Designing an antibody Fv against an ACT domain-containing protein

The target is an ACT domain-containing protein from Brassicaceae: MSFLGEMGNYSERSSSLLPKLSIYSRDSTIEMNLIMDLNMKRVMLHELVSVFEEEGAQVINANLQNLNDRMIIYTIVGQAIICRIGIDPSRIEERVRDLIF

The starting Fv, with VH and VL each numbered sequentially: VH: EVQLQESGPGLVKPSETLSLTCTVSGDSVSEYRWNWIRQPPGRALEWMGYISYSGKTYYSLSLRSRITISRDTSKNQYSLRLSSVTAADTAMYYCALKVLVNSGLAYWGQGTTVTVSS VL: DIVLTQSPSSLSASVGDRVTITCRASESLIKKDNNYLHWFQQKPGKAPKLLIYLADSLQSGVPSRFSGSGSGTDFTLTISSLQPEDFATYYCQQSKSDLLTFGQGTKLEIK

This is the structural model for those sequences.
């Protein structure tokens, strides 16, 4: 089940068990998708962007949009500033989780 | 549905170690922040500590020298150990869950009474 | 430690009254534009129940007669029209720090 298919499952269940966080990395690129309930107080998009930048990922796309009347998604795509050094997806995930959980 | 339930001895002798376990069902102890709070009879709530999803622990300053919080992911439990207890440690003990940084302590166990007496 | 001081320590009120309880923090509870102050209700022999989180957000399942307000160091819990089931002890609690603390409590009794 892809992340988008997983998002559809959360929407259908109307669960209070959001948020759902997904981080994917390939080559020098990292993509984060975070789905939150619209009724929750949210982390700000710029706080998430800051984690990427501090960990050496240049943010090339950052977006916040409603998926429906119950769900909102944060999408951030970052690219390693120094390709030879790369980025640490686990460290980014840990720091993002600390902002949310 | 997340549920928390405290268990352990109701009576502990002075100078010994108080040991409690919180059994978690409906979600994983590897996620979120898992707290211990106590309340001496007729007195205010006192936060003791929590263990985070990463396994990092945070303890109140007054208890820091005597407290350990740990977890057992295979049993989906987290535990409290409080050493060198005295009568002042007699209280109702609660486990409680904080799901998000931007939420409150929404899920609590029913509580268990521990009496420290010879 | 962040100290939370509630006022009053106790009060008596009648069904239908409007009640306010205050919580004062020893330092600002603002972090990244949120106030990390929460309110709980506790009845004898029961676990505390979350009413309000982040100063003014109503917890799911809590009646709308409960509301929270304030910012920084001064916070207020308001019950707009007391019901018989509202007689309990109320606590504020902060999570601005990873070292959480509770206020000393406010006991609300029926007159």

All structures and effects on binding described here come from computed predictions, not from laboratory measurements.

1. Problem: The starting design is the first incumbent, the design to beat. What happens with VH Val101Gly and Asn102Pro in CDR-H3? Solution: The candidate comes out behind in the prediction. Neither design settles into a reliable position on the target, so contacts cannot explain the difference. Glycine loosens a backbone and proline restricts it, so the loop's shape may have suffered.

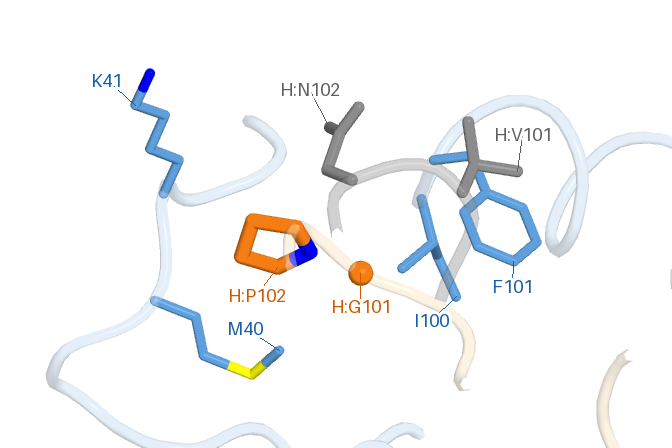
VH Val101Gly and Asn102Pro near target Met40, Lys41, Ile100 and Phe101, with the old binder laid onto the new pose, old side chains gray, new ones orange and target residues blue. The close-ups each come from a single predicted structure, whose polar contacts are dashed; the discussion ignores those that don't recur across predictions.

2. Problem: How does VH Tyr53Phe, in CDR-H2, fare? Solution: It comes out about level in the prediction. The substitution removes only a hydroxyl, and with both docking arrangements uncertain there are no contacts to compare. The starting design stays.

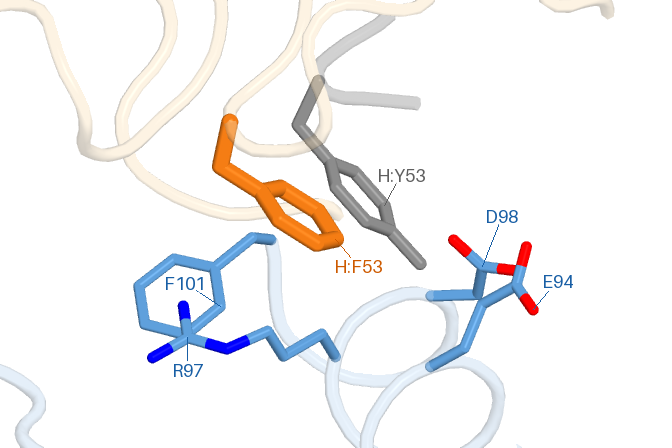
VH Tyr53Phe with target Glu94, Arg97, Asp98 and Phe101.

3. Problem: What follows from VH Tyr32Arg in CDR-H1 together with VL Leu54Gln in CDR-L2? Solution: The prediction puts this pair behind the incumbent. Both substitutions make a side chain more polar, but neither design has a dependable placement, so the cause remains open.

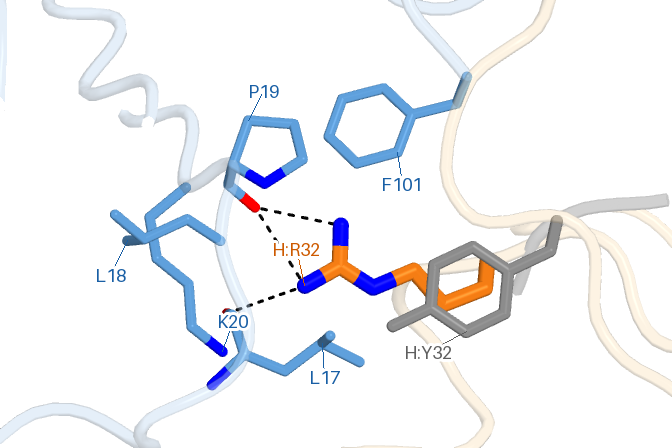
VH Tyr32Arg with target Leu17, Leu18, Pro19, Lys20 and Phe101.

4. Problem: What does VH Asn102Leu do in CDR-H3? Solution: This candidate comes out ahead in the prediction and becomes the incumbent. A well-defined complex appears where there was none, with VH Leu102 resting against Lys41 and Arg42 in a target loop. Those residues have charged tips but long hydrocarbon stems, which probably suit leucine better than the short, polar asparagine.

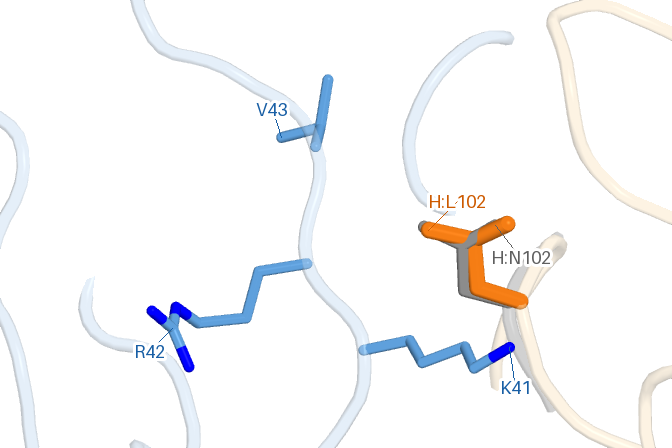
VH Asn102Leu with target Lys41, Arg42 and Val43.

5. Problem: How do VH Tyr32Val in CDR-H1 and VH Val99Ile in CDR-H3 fare together? Solution: They fall far behind in the prediction. In the incumbent, VH Tyr32 lies against target Leu17 and Phe101, while VH Val99 only grazes target Leu17, Leu18, Ile100 and Phe101. The candidate has no trustworthy placement. Losing the broad aromatic ring is a plausible cause, although isoleucine's extra bulk could contribute.

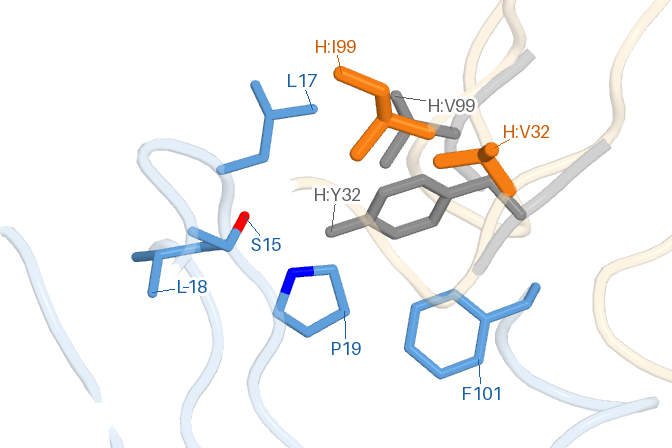
VH Val99Ile and Tyr32Val near target Ser15, Leu17, Leu18, Pro19 and Phe101, with the candidate laid onto the earlier design's pose.

6. Problem: What is the effect of VL Asp56Asn, in CDR-L2? Solution: The prediction leaves it roughly even with the incumbent. VL Asp56 forms a salt bridge with target Lys41, whereas the neutral asparagine merely brushes that lysine. The charge pair apparently adds little, perhaps because water competes for both partners. The substitution is not kept.

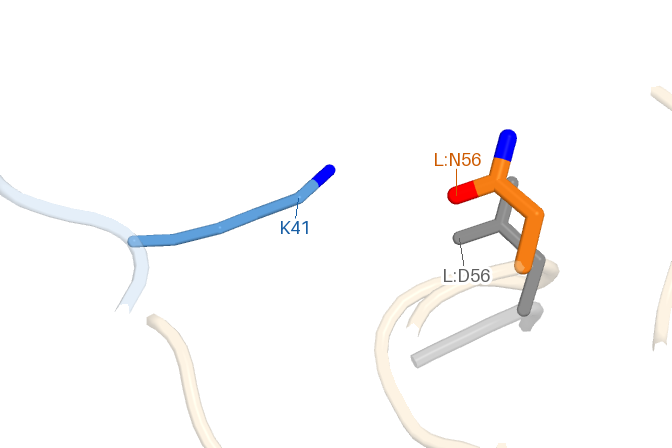
VL Asp56Asn with target Lys41.

7. Problem: How does VH Tyr53Phe fare now that VH Leu102 is present? Solution: Neither design comes out clearly ahead in the prediction. VH Tyr53 hydrogen-bonds to target Asp98 and the backbone of Glu94, and leans on Arg97. Phenylalanine gives up both bonds but sits against target Arg97, Asp98 and Phe101. The ring seems sufficient beside this helix, with the hydroxyl optional. Tyrosine stays.

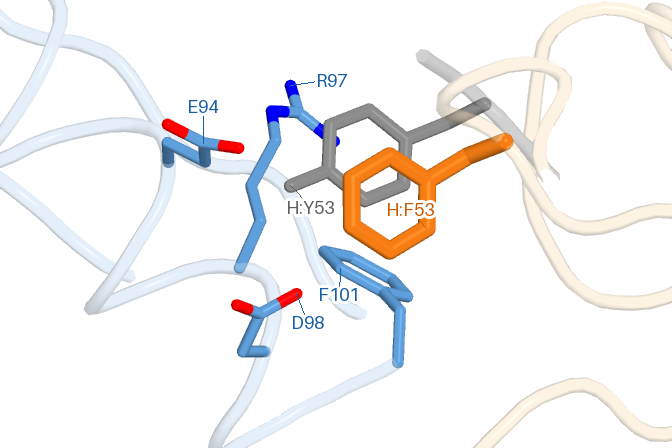
VH Tyr53Phe with target Glu94, Arg97, Asp98 and Phe101.

8. Problem: What happens with VH Arg33Trp, in CDR-H1? Solution: It ends up far behind in the prediction. VH Arg33 touches Phe101, the last residue of the target sequence, and hydrogen-bonds to its backbone. With tryptophan, no convincing complex forms. A rigid, uncharged double ring probably cannot reproduce the reach and hydrogen bonding of arginine.

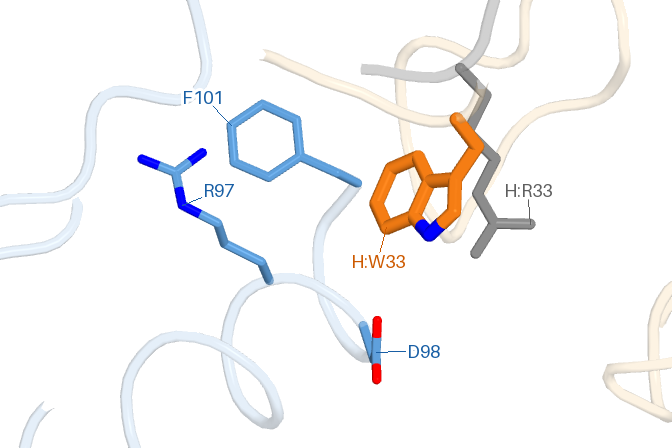
VH Arg33Trp with target Arg97, Asp98 and Phe101.

9. Problem: What comes of combining VH Gly26Phe, in CDR-H1, with VH Tyr53Phe? Solution: Candidate and incumbent finish about level in the prediction. VH position 26 makes no lasting contact with the target as either residue. VH Phe53 again drops tyrosine's hydrogen bonds while lying against target Arg97 and Asp98, and VH Tyr32 loses touch with target Leu17. The added ring at position 26 seems to have nothing to hold, and neither substitution is kept.

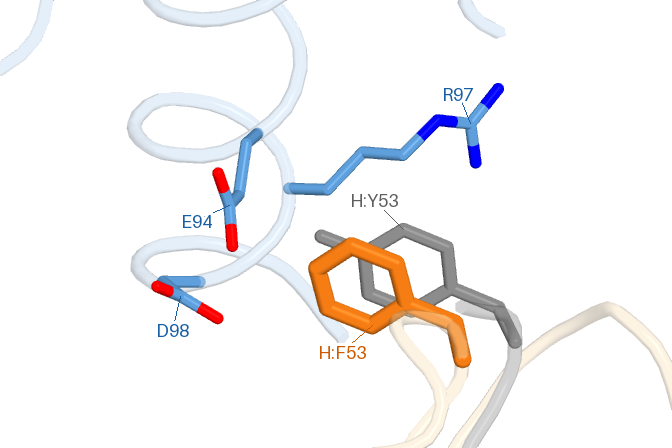
VH Tyr53Phe with target Glu94, Arg97 and Asp98.

10. Problem: How does VH Leu100Arg, in CDR-H3, compare with the incumbent? Solution: The prediction places it far behind. VH Leu100 nestles against target Pro19, Ile100 and Phe101, all nonpolar, and with arginine the docking becomes uncertain. The likely reason is the cost of pushing a charged group into a hydrophobic patch.

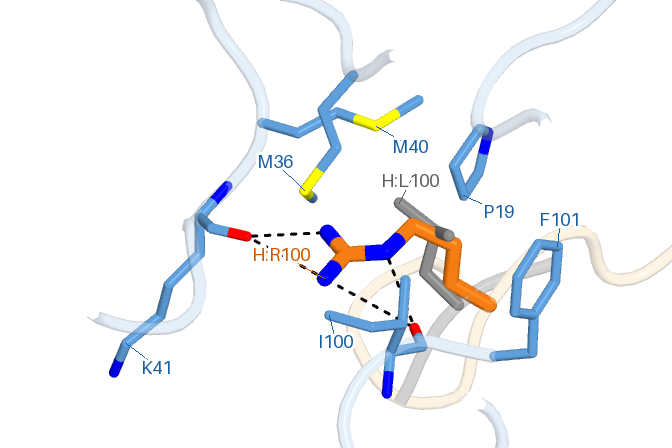
VH Leu100Arg with target Pro19, Met36, Met40, Lys41, Ile100 and Phe101.

11. Problem: What do VH Leu100Met in CDR-H3 and VL Asn34His in CDR-L1 do together? Solution: The pair comes out far ahead in the prediction, and both are carried forward. Of leucine's three target partners, VH Met100 keeps only Pro19. VL Asn34 had skimmed target Lys41, and histidine makes no persistent contact. The gains lie elsewhere: target Lys20 acquires a salt bridge with VH Asp27 and a hydrogen bond with VH Tyr32, and VH Tyr53 meets target Phe101. Meanwhile VH Tyr53 loses its bond to the target's Glu94 backbone, and VH Val101 leaves target Leu99. Flexible, nonpolar methionine may let the Fv settle differently, but neither substitution can be credited alone.

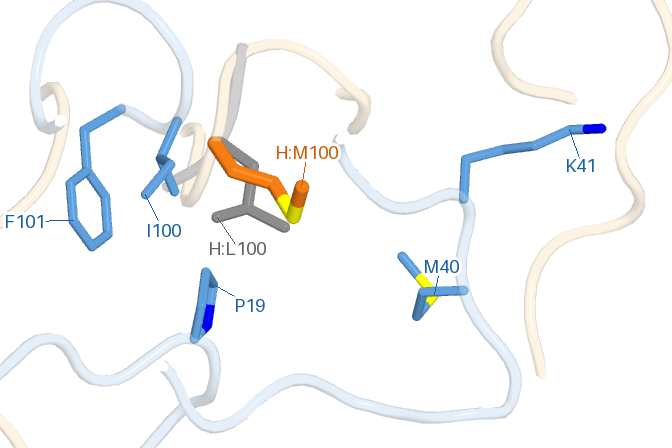
VH Leu100Met with target Pro19, Met40, Lys41, Ile100 and Phe101.

12. Problem: What does VH Arg33Trp do in this new incumbent? Solution: Once more it lands far behind in the prediction. Here arginine's only contact is its hydrogen bond to the backbone of target Phe101, and the tryptophan candidate again lacks a reliable position. The same result in two backgrounds suggests that this bond matters, that tryptophan does not fit, or both.

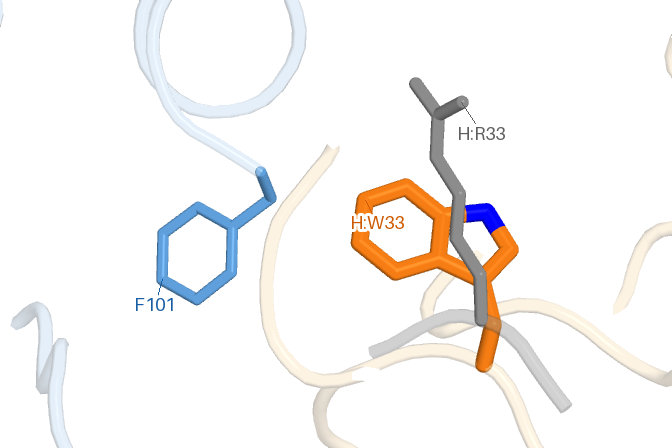
VH Arg33Trp with target Phe101.

13. Problem: What follows from VH Tyr32Asp together with VH Val99Tyr? Solution: In the prediction, this candidate comes out far behind. VH Tyr32 had covered target Leu17 and Phe101 and hydrogen-bonded to Lys20, while VH Val99 touched target Leu17. After the substitutions, no well-defined complex remains. Aspartate might attract the lysine, but it cannot cover nonpolar surface as a ring does, and tyrosine at position 99 may crowd the site. Either could be responsible.

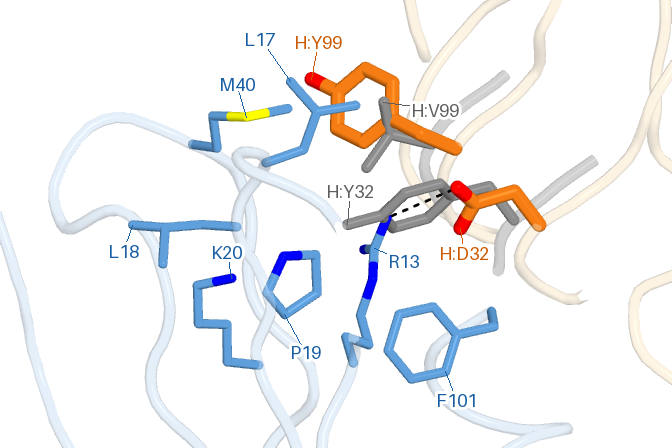
VH Val99Tyr and Tyr32Asp with target Arg13, Leu17, Leu18, Pro19, Lys20, Met40 and Phe101.

14. Problem: How do VH Val99Leu and Val101Lys, both in CDR-H3, fare? Solution: They come out ahead in the prediction, giving a new incumbent. VH Leu99 keeps valine's contact with target Leu17. VH Lys101 retains the backbone-to-backbone hydrogen bond with target Ile100 and the contact with Phe101. It gives up valine's packing against target Ile100, but adds a salt bridge to target Asp98 and a hydrogen bond to that residue's backbone. VH Tyr32 also gains bonds to the backbones of target Leu17 and Pro19 and touches Pro19, while VH Tyr53 lets go of target Asp98 and VL Tyr53 leaves target Met40. A positive charge at the helix's acidic end is an appealing explanation, though leucine may share the credit.

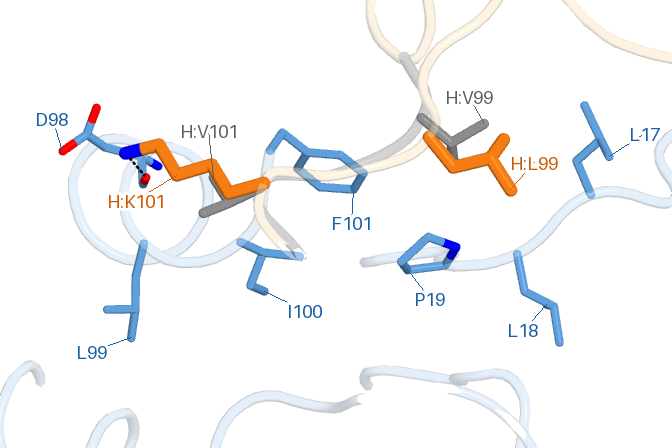
VH Val101Lys and Val99Leu with target Leu17, Leu18, Pro19, Asp98, Leu99, Ile100 and Phe101.

15. Problem: What happens with VH Tyr32Leu and VL Leu54Val? Solution: The prediction has this candidate far behind the incumbent. VH Tyr32 had rested on target Leu17, Pro19 and Phe101 and hydrogen-bonded to Lys20 and the backbones of Leu17 and Pro19. Leucine sustains none of this, whereas VL Val54 still touches target Lys41 as its predecessor did. VH Tyr53 regains its bond to target Asp98 but leaves Phe101, VH Lys101 loses its salt bridge, and VL Tyr53 loses a bond to the backbone of target Lys41. The contacts point to the missing tyrosine, although that substitution is not tested alone.

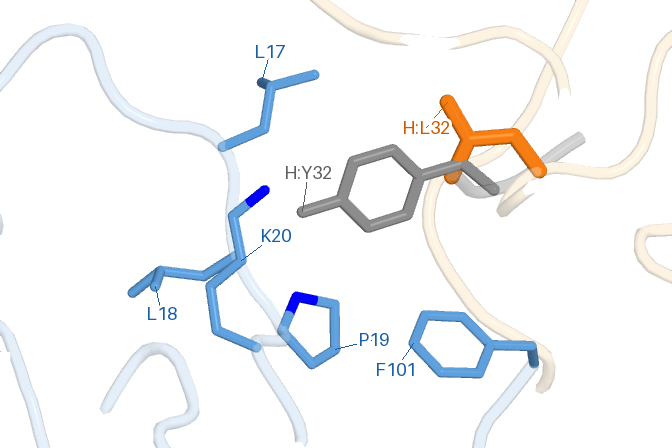
VH Tyr32Leu with target Leu17, Leu18, Pro19, Lys20 and Phe101.

The best design overall is candidate 14, which carries VH Val99Leu, Leu100Met, Val101Lys and Asn102Leu plus VL Asn34His. It comes out far ahead of the start in the prediction, with a confidently modelled interface.

Its sequence is: VH: EVQLQESGPGLVKPSETLSLTCTVSGDSVSEYRWNWIRQPPGRALEWMGYISYSGKTYYSLSLRSRITISRDTSKNQYSLRLSSVTAADTAMYYCALKLMKLSGLAYWGQGTTVTVSS VL: DIVLTQSPSSLSASVGDRVTITCRASESLIKKDHNYLHWFQQKPGKAPKLLIYLADSLQSGVPSRFSGSGSGTDFTLTISSLQPEDFATYYCQQSKSDLLTFGQGTKLEIK

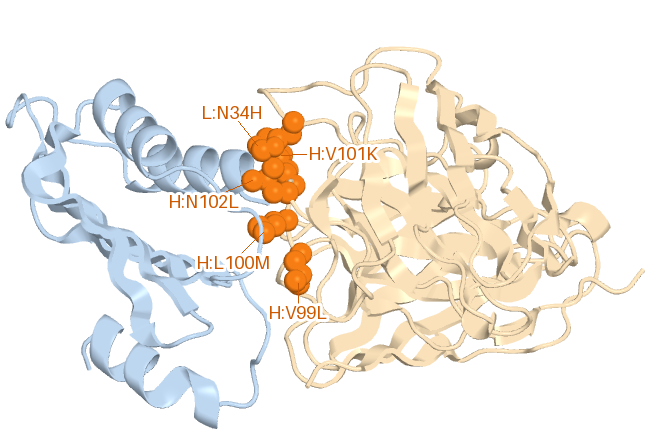
The whole final complex, with the target pale blue, the binder pale orange and side chains that differ from the start shown as orange spheres.

The predictions favor a binder that grips three parts of this target. Around target Leu17, Pro19 and Lys20, they favor tyrosine at VH 32, offering both a ring and hydrogen bonds. VH Asp27 pairs with the lysine, and VH Val2, Leu99 and Tyr107 surround Leu17. From target Arg97 to Phe101, they favor arginine at VH 33, an aromatic ring at VH 53 and, in the company of VH Leu99, lysine at VH 101 facing Asp98. Along target Lys41 to Val43, they favor leucine at VH 102, with VL Tyr53 and Leu54 also against Lys41. Between these parts, VH 100 needs a nonpolar side chain, and in the best design its methionine reaches target Pro19, Met36, Met40 and Ile100.

The predictions argue against arginine at VH 100 and tryptophan at VH 33. Every candidate that replaces VH Tyr32 also falls behind, though each carries a second substitution. The hydroxyl of VH Tyr53, the charge of VL Asp56 and added bulk at VH 26 make little predicted difference where they are tested.